# Fitting a nanobody to the surface of FtsK

This site on the DNA translocase FtsK from Marinobacter nauticus poses a problem of mixed chemistry. Valines, prolines and aromatic rings lie among charged side chains and exposed backbone. A binder has to cover the greasy parts while supplying partners for any polar groups it takes away from water.

The target sequence: MASGPDTSAGMPGHGEGEGADPLYFEAVQLVTESRRASISRIQRVFKIGYTRASHLMDELEVNGVVSPADHNGVREVLAPKRAEVTA

The starting nanobody: DVQLQESGGGSVQAGGSLTLSCTASGLSFNFNRGGWYRQAPGKERELIATINWRGTPKYKDSVQGRFIITRDNTGDNTKSTVTLQMNRLKPEDTAVYYCNTVNIYTRAETWGQGTRVTVSS

Folding the sequences together gives this model.
């Protein structure tokens, strides 16, 4: 959680150096506990816009928490909830 | 904590091959994304290959087709090995190679100390 997330220095040039969204942890909990992976649910629960929710979903996909969207836009939740895999 | 140990670096002539290994132990290594980064002198560290916890690889264009990332999850959630097979090496592949893992639930990162690869023409 950066102390200055609203700085314009976060704009990308050609770099992919954006910091991870601080809601990632809560998004993982949401999808793995509910077993539902939808952008609209993320938007509603966290009260965020489509673009930010879409980026959260992309992070979940990159990490293998959810599948890529199929041709209907449907995603599978792939990761078990955290309580089942941590001590 | 998870601890990473890299091995397999060294010197090789252009066109040669090397295999890097990254062994992790700890909590649930199985639920981490594995990655290999490299840093050439005077340049920023760059991500070159990842393998998610289900075994799906992704590669940077510059290594696509030459490097192969794999992981060995032999039924034990407490130990795993991520391997980078590097073929048809070029002098521009000369760098320190770092293994990392990213926990898929927390994004906690663990980094190895790096292993040096030198490719001479």
């Amino acid at each position: 959680m950066a102390s200055g997330p609203d700085t314009s220095a976060g704009m990308p040039g050609h770099g992919e150096g954006e910091g991870a969204d601080p809601l990632y942890f809560e998004a993982v909990q949401l999808v793995t506990e509910s077993r539902r992976a939808s952008i609209s649910r993320i938007q509603r629960v966290f009260k965020i816009g489509y673009t930010r929710a879409s980026h959260l979903m992309d992070e979940l996909e990159v990490n293998g928490v959810v599948s890529p969207a199929d041709h209907n836009g449907v995603r599978e939740v792939l990761a078990p909830k955290r309580a089942e895999v941590t001590a | 904590d998870v601890q990473l140990q890299e091995s397999g670096g060294g010197s090789v002539q252009a066109g040669g091959s090397l295999t890097l290994s990254c062994t992790a132990s700890g909590l649930s290594f199985n639920f981490n994304r594995g990655g290999w980064y490299r840093q050439a002198p005077g340049k920023e560290r760059e991500l070159i290959a990842t393998i998610n916890w289900r075994g799906t690889p992704k590669y940077k264009d510059s290594v696509q087709g030459r490097f192969i990332i794999t992981r060995d999850n032999t039924g034990d959630n407490t130990k795993s090995t991520v391997t980078l097979q590097m073929n048809r090496l070029k002098p521009e592949d000369t760098a320190v190679y770092y293994c990392n893992t990213v926990n898929i639930y927390t994004r906690a990162e663990t980094w190895g100390q790096g292993t040096r690869v030198t490719v001479s023409s």

Every structure and binding outcome here is a computational prediction, and none comes from an assay. Numbering runs sequentially along each chain rather than by an antibody scheme, and residues belong to the binder unless marked as the target's.

At the start, Phe31 in the CDR1 loop, Trp53 in CDR2 and Tyr105 in CDR3 gather around target Pro80, while Arg33 and Ile104 meet target Asn63. In each trial, a script makes edits to the best design so far, called the parent.

## The loops around target Pro80 and Asn63

The binder with Asn52Ser + Tyr105Met is predicted to underperform the parent by a wide margin. Asn52 only grazes target Val62 and Gly64, whereas Tyr105 lies against target Val28, Ala79, Pro80, Arg82 and Val85 and hydrogen-bonds to that proline's backbone. Methionine has neither ring nor hydroxyl, a plausible cause, but the variant has no reliable pose in which to check.

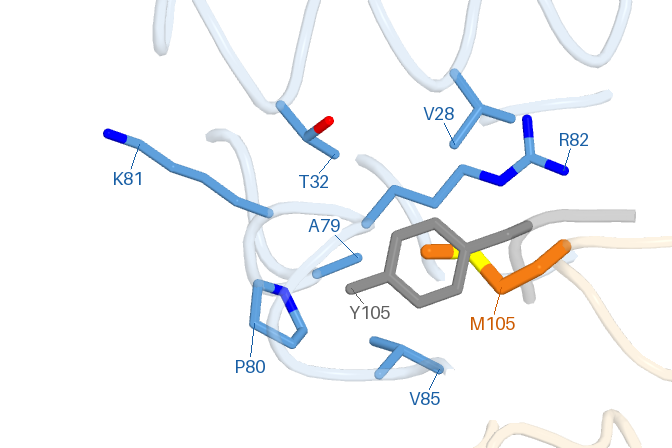
Tyr105Met, with the old side chain gray, the new one orange, and target residues including Val28, Pro80 and Val85 blue. Here and below, any dashes link polar atoms that lie close in one sampled model; a bond that most other predictions lack is treated as absent in the text.

The predicted affinity of Arg33His + Arg54Lys comes out behind the parent's. His33 touches target Pro12 and Asn63 but lacks arginine's hydrogen bond to the latter, and position 54 in CDR2 moves from target Leu78 to Gly64. The binder shifts, and Ile104 loses its backbone hydrogen bond to target Tyr24, so even mild-looking swaps can disturb another loop.

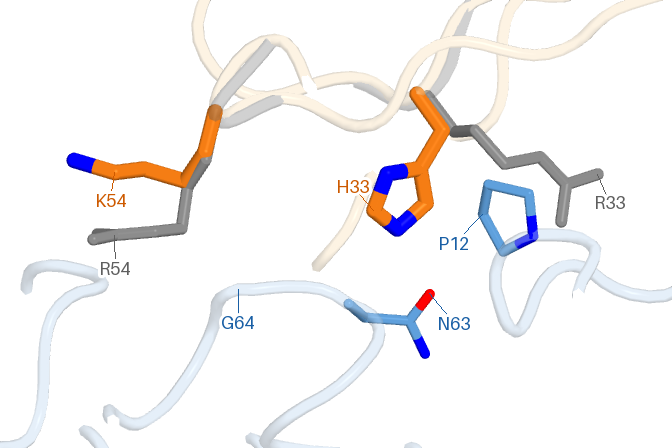
Arg33His + Arg54Lys near target Pro12, Asn63 and Gly64, with the old binder laid onto the new pose.

## The patch around target Glu59

For Lys58Leu + Arg107Glu, the predicted effect on binding is favorable. Position 58 in CDR2, previously without a steady partner, now brushes target Gly10 and Met11. In CDR3, Glu107 gives up arginine's contacts with target Ala20 and Asp21, stays against target Tyr24 and hydrogen-bonds to target Asn63.

It also sits near target Glu59, a like charge. However, the pose adjusts so that Arg33 forms a salt bridge with that glutamate and Glu109 hydrogen-bonds to target His14, which may offset the repulsion. Both edits are carried forward.

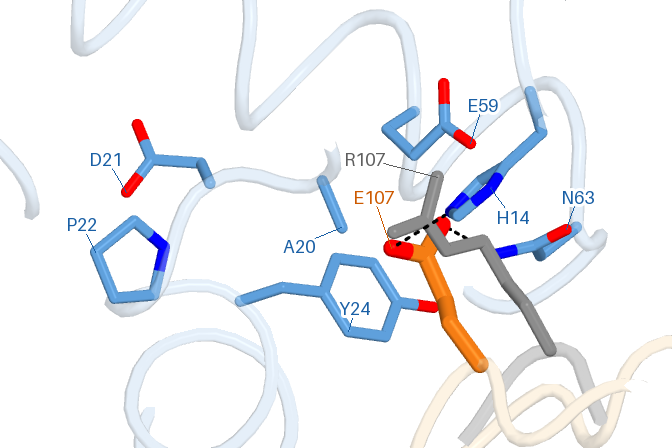
Arg107Glu among target Ala20, Asp21, Tyr24, Glu59 and Asn63.

The binder with Arg54Val + Glu107Gly roughly matches the parent in predicted binding, and the parent stays. Both shorter residues barely reach the target, and Arg33 loses its salt bridge and hydrogen bond as the pose moves. New contacts from Asn52 to target Val62 and Asn63, and from Trp53 to target Pro80, may compensate. Glu107 therefore seems dispensable in this setting.

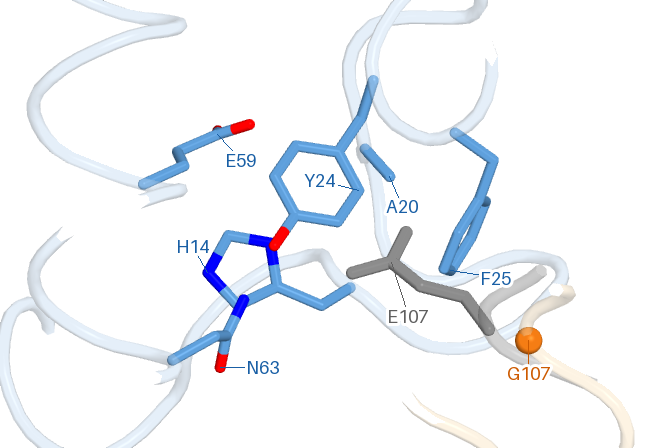
Glu107Gly beside target Tyr24, Phe25, Glu59 and Asn63.

## The rim of the interface

The computed affinity of Pro57Thr + Asn103Asp comes out ahead, making this the parent. Neither position, in CDR2 and CDR3 respectively, holds a steady target contact before or after, so direct contacts do not explain the gain. The loops may settle differently: Asn52 and Trp53 gain hydrogen bonds to the backbone of target Val62 and Asn63 respectively, while Glu109 loses its bond to target His14.

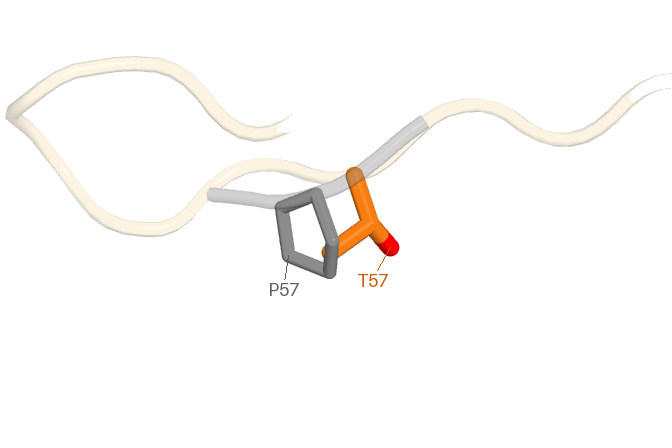
Pro57Thr, with no target residue close enough to draw.

For Ser28Ile + Glu109Thr, the computed verdict is favorable, and both edits are kept. Position 28 in CDR1 still has no steady partner, and Thr109 in CDR3 gains only a glancing touch on target His14. Phe29, however, now rests on target Val85 and Thr86. That added packing may be the benefit, though neither edit can be credited alone.

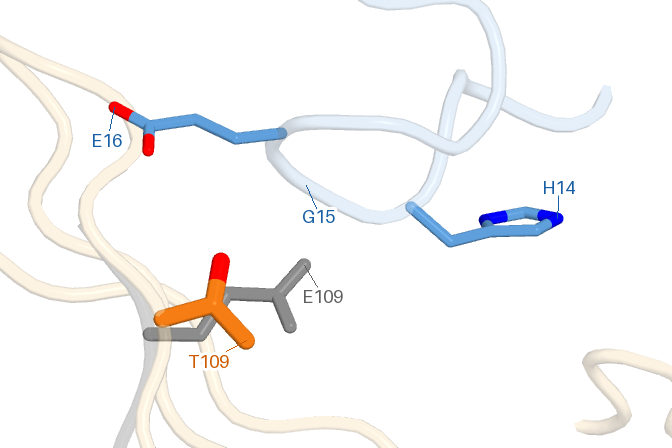
Glu109Thr near target His14, Gly15 and Glu16.

## CDR3 along the target's helices

The binder with Tyr59Leu + Ile104Asn is predicted to fall far short of the parent. Tyr59 in CDR2 only skims target Met11, while Ile104 fits against target Asn63 and Val65. Asparagine could in principle keep the backbone bond to target Tyr24, but its polar amide probably suits the valine poorly. The variant cannot be placed with confidence.

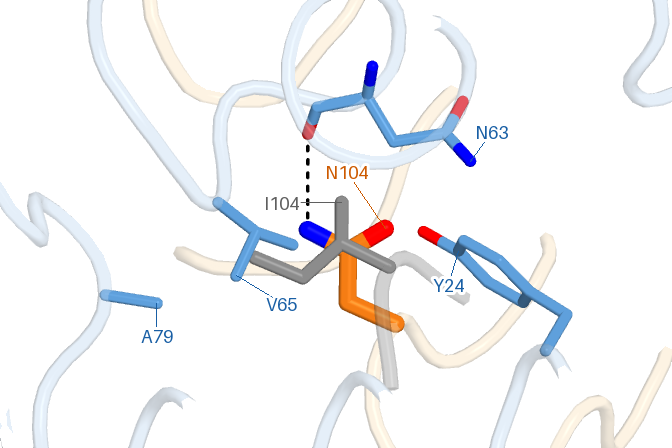
Ile104Asn among target Tyr24, Asn63, Val65 and Ala79.

The modelled affinity of Tyr105Asn + Glu107Tyr comes out far behind. Asn105 still reaches target Val28 and Arg82 but loses target Pro80, Lys81 and Val85. Tyr107 hydrogen-bonds to target Glu59 instead of Asn63, and the shifted binder loses its Phe29 packing. Removing a like-charge pairing apparently cannot pay for so much uncovered surface.

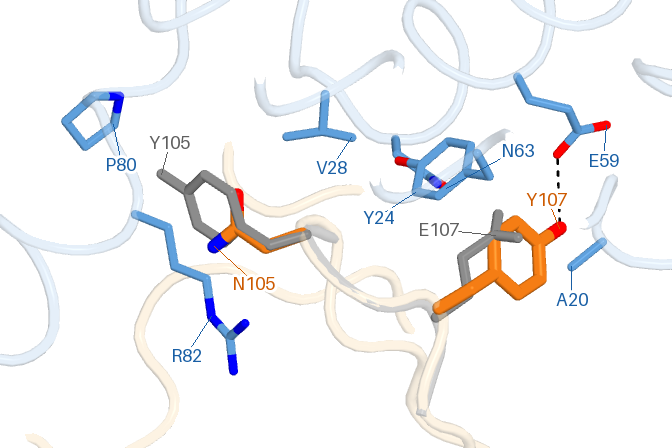
Tyr105Asn + Glu107Tyr with target Tyr24, Val28, Glu59, Pro80 and Arg82.

For Arg33Lys + Tyr105Lys, the binding prediction is strongly unfavorable, and no dependable pose emerges. Lys33 keeps the charge that pairs with target Glu59 but lacks arginine's broad hydrogen-bonding head, which also serves target Asn63. Lys105 would bring a positive charge close to target Lys81 and Arg82. Either change could be costly.

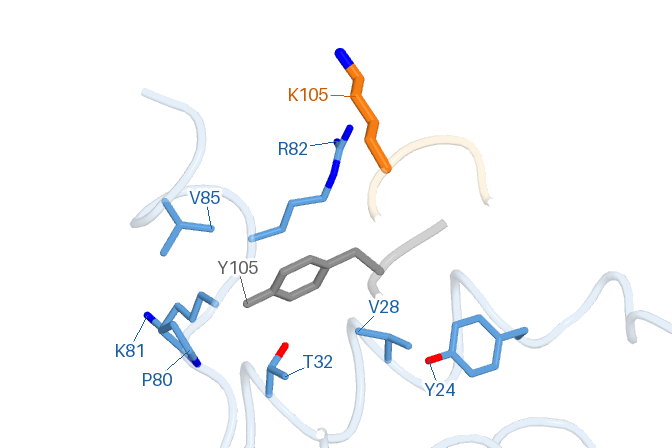
Tyr105Lys laid onto the parent's pose, near target Pro80, Lys81 and Arg82.

The binder with Arg33Asn + Tyr105Glu is expected to underperform the parent badly, and its position on the target is unresolved. Neutral Asn33 cannot form the salt bridge. Glutamate might seem a match for target Lys81 and Arg82, but it would probably cover the neighboring valines and proline poorly.

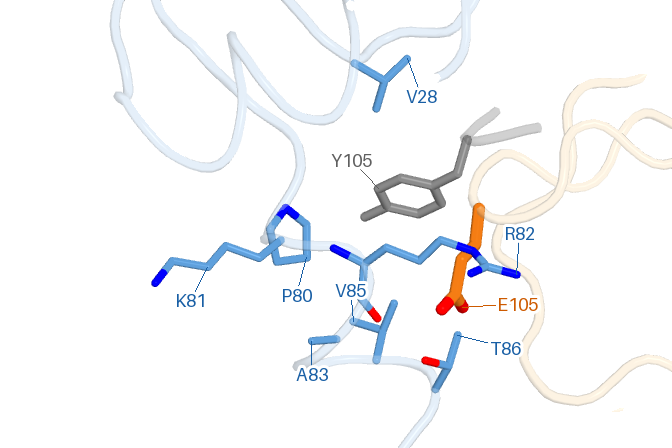
Tyr105Glu laid onto the parent's pose, near target Val28, Lys81, Arg82 and Val85.

## Around target Gly64, Tyr24 and Phe25

The predicted affinity of Trp53Ser + Glu107Phe lands far below the parent's. Trp53 spans target Gly64, Leu78 and Ala79 and hydrogen-bonds to the backbone of target Asn63 and Gly64, and little serine keeps none of this. Phe107 lies against target Ala20, Tyr24 and Glu59 but forfeits the hydrogen bond to target Asn63. The missing tryptophan looks the likelier cause.

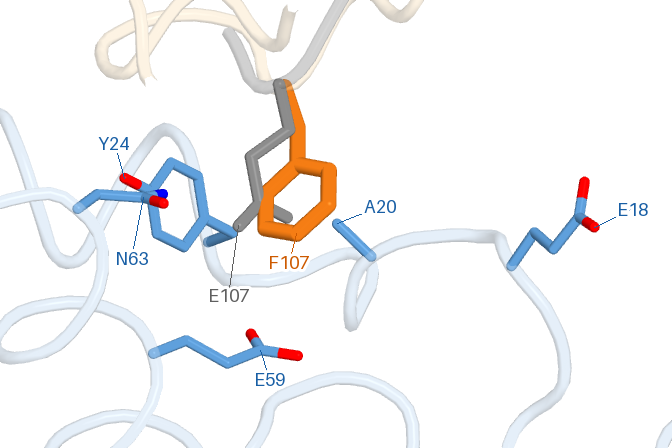
Glu107Phe beside target Ala20, Tyr24, Glu59 and Asn63.

For Arg33Phe + Thr106Tyr, the modelled effect on binding is sharply unfavorable. Phenylalanine cannot reproduce arginine's polar bonds, and tyrosine adds bulk where the small Thr106 of CDR3 meets target Phe25. Without a trustworthy pose, crowding there remains a guess.

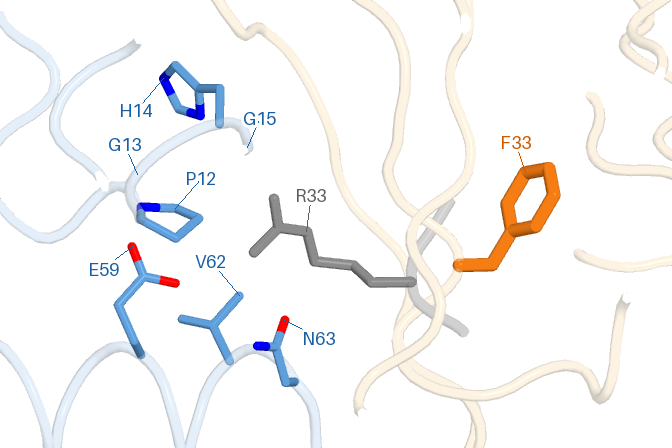
Arg33Phe laid onto the parent's pose, near target Pro12, Glu59, Val62 and Asn63.

The binder with Thr106Gln + Glu107Leu is predicted to underperform the parent. Gln106 keeps target Phe25 and adds a hydrogen bond to target Arg82. Leu107 keeps target Tyr24 but cannot bond to target Asn63, and Leu58 slips off target Val62. These losses seem to outweigh both the new bond and the relief of charge repulsion.

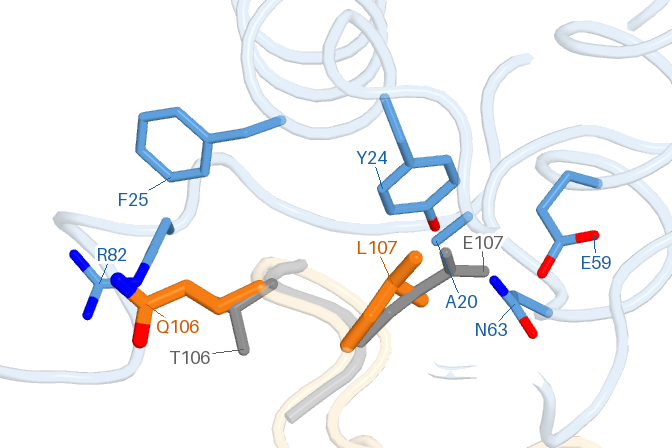
Thr106Gln + Glu107Leu with target Tyr24, Phe25, Asn63 and Arg82.

## From target Val85 across to Asn63

The computed affinity of Tyr59Phe + Tyr105Leu comes out far behind. Phe59 skims target Met11 just as tyrosine does, which points suspicion at position 105. Leucine there retains only target Val85 and makes no hydrogen bond, while Phe29 loses target Thr86. Hydrophobicity alone appears to be a poor substitute for tyrosine's reach and shape.

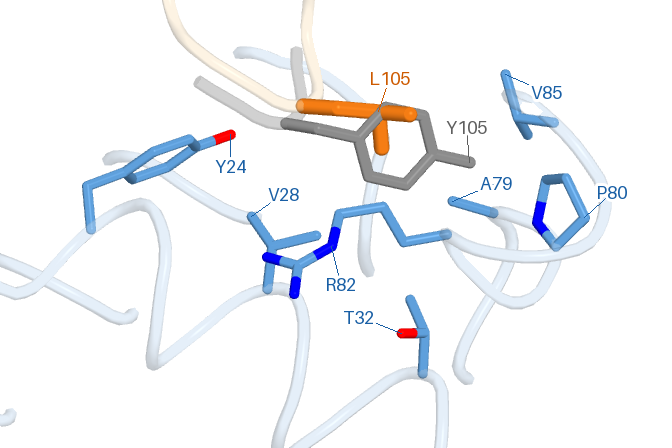
Tyr105Leu among target Val28, Pro80, Arg82 and Val85.

For Arg33Asn + Glu107Phe, the predicted effect is heavily unfavorable. Asn33 hydrogen-bonds to both the side chain and backbone of target Asn63, but the salt bridge is gone, and Phe107 touches only target Tyr24. The binder shifts, taking Ile104 away from target Tyr24, Asn63 and Val65. Good local bonds can evidently accompany a poorer overall fit.

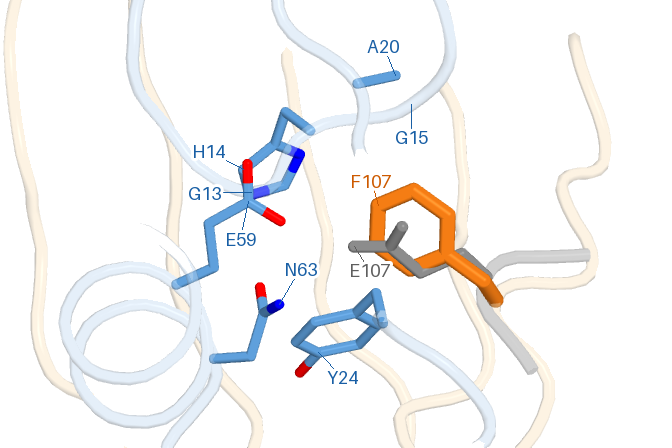
Glu107Phe near target His14, Tyr24, Glu59 and Asn63.

The binder with Phe31Trp + Trp53Tyr trails the parent by a long way in predicted binding. Trp31 meets the same target Pro80 and Val85 as phenylalanine, while the smaller Tyr53 holds only target Gly64. Phe29's packing and Arg33's salt bridge also disappear, and new contacts from Arg54 to target Gly64 and Glu107 to target Phe25 apparently cannot compensate.

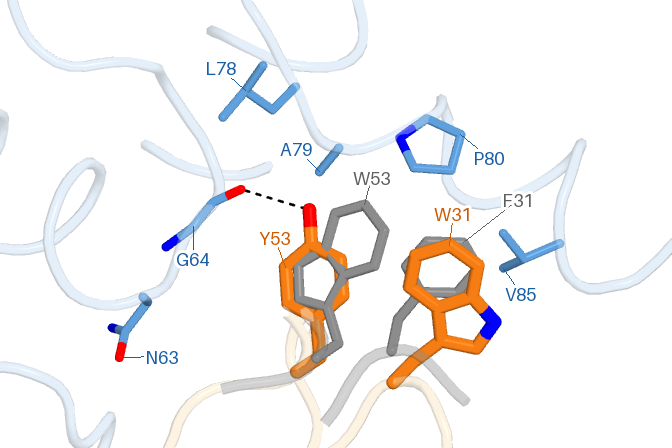
Phe31Trp + Trp53Tyr with target Gly64, Leu78, Ala79, Pro80 and Val85.

The expected affinity of Phe29Asp + Tyr105Ile comes out far below the parent's. Aspartate puts a charge where a ring covers target Val85 and Thr86, and short, branched isoleucine lacks a hydroxyl to offer the backbone of target Pro80. Both are plausible liabilities, though no reliable pose confirms them.

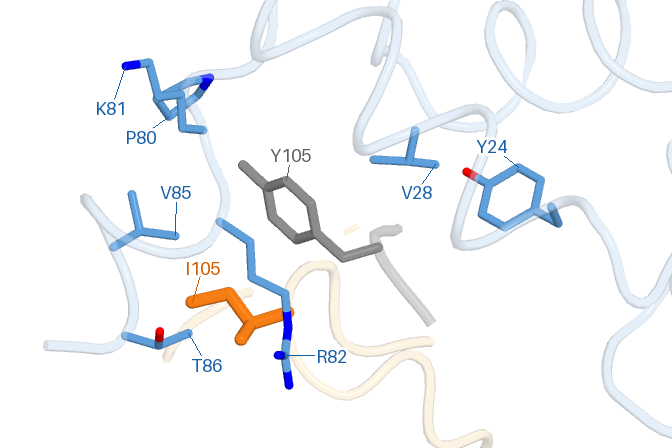
Tyr105Ile laid onto the parent's pose, near target Val28, Pro80 and Val85.

For Trp53Tyr + Tyr105Ile, the computed verdict is strongly unfavorable, and the binder's placement is uncertain. Both edits shrink side chains that cover the target's stretch from Leu78 to Val85, probably loosening the fit of CDR2 and CDR3 together.

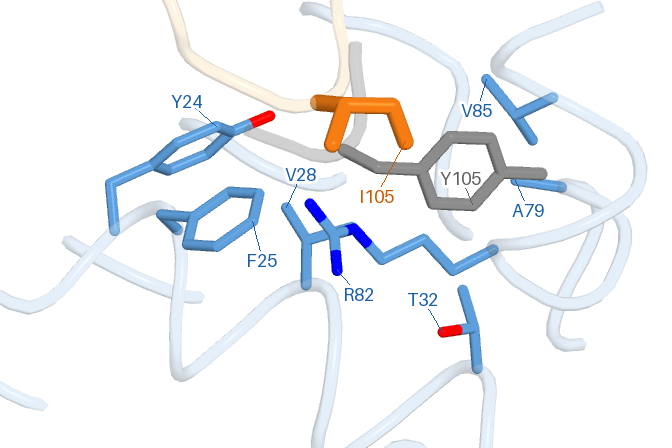
Tyr105Ile among target Val28, Ala79, Arg82 and Val85.

## The whole interface

The best design carries Ser28Ile + Pro57Thr + Lys58Leu + Asn103Asp + Arg107Glu + Glu109Thr. It is predicted to bind far better than the starting nanobody, with a confidently modelled interface.

Its sequence: DVQLQESGGGSVQAGGSLTLSCTASGLIFNFNRGGWYRQAPGKERELIATINWRGTTLYKDSVQGRFIITRDNTGDNTKSTVTLQMNRLKPEDTAVYYCNTVDIYTEATTWGQGTRVTVSS

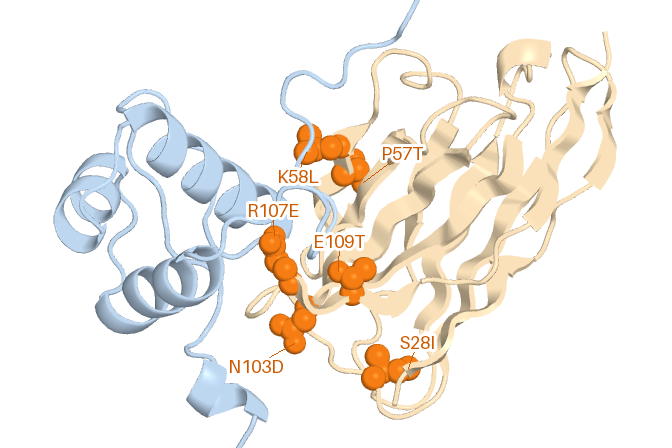
The final complex, with the target pale blue, the binder pale orange and side chains that differ from the start as orange spheres.

Because edits come in pairs, preferences at single positions are inferences. The predictions favor large aromatics that both pack and hydrogen-bond to exposed backbone: Tyr105 at target Pro80, and Trp53 at target Asn63 and Gly64. They also favor Arg33 bridging target Glu59 and Asn63, a hydrophobic Ile104 against target Val65, and a compact Thr106 beside target Phe25.

Around that core, Phe29 and Phe31 cover target Val85, Leu58 and Asn52 meet target Val62, and framework Leu47 rests on target Met11 and Pro12. Position 107 does well as a glutamate bonded to target Asn63, although a glycine variant holds level.

The changes to avoid are replacing Tyr105, Trp53 or Arg33, even with similar residues, and probably putting polar groups at positions 29 and 104. The predicted gains come from keeping that core and adjusting the loop positions around it.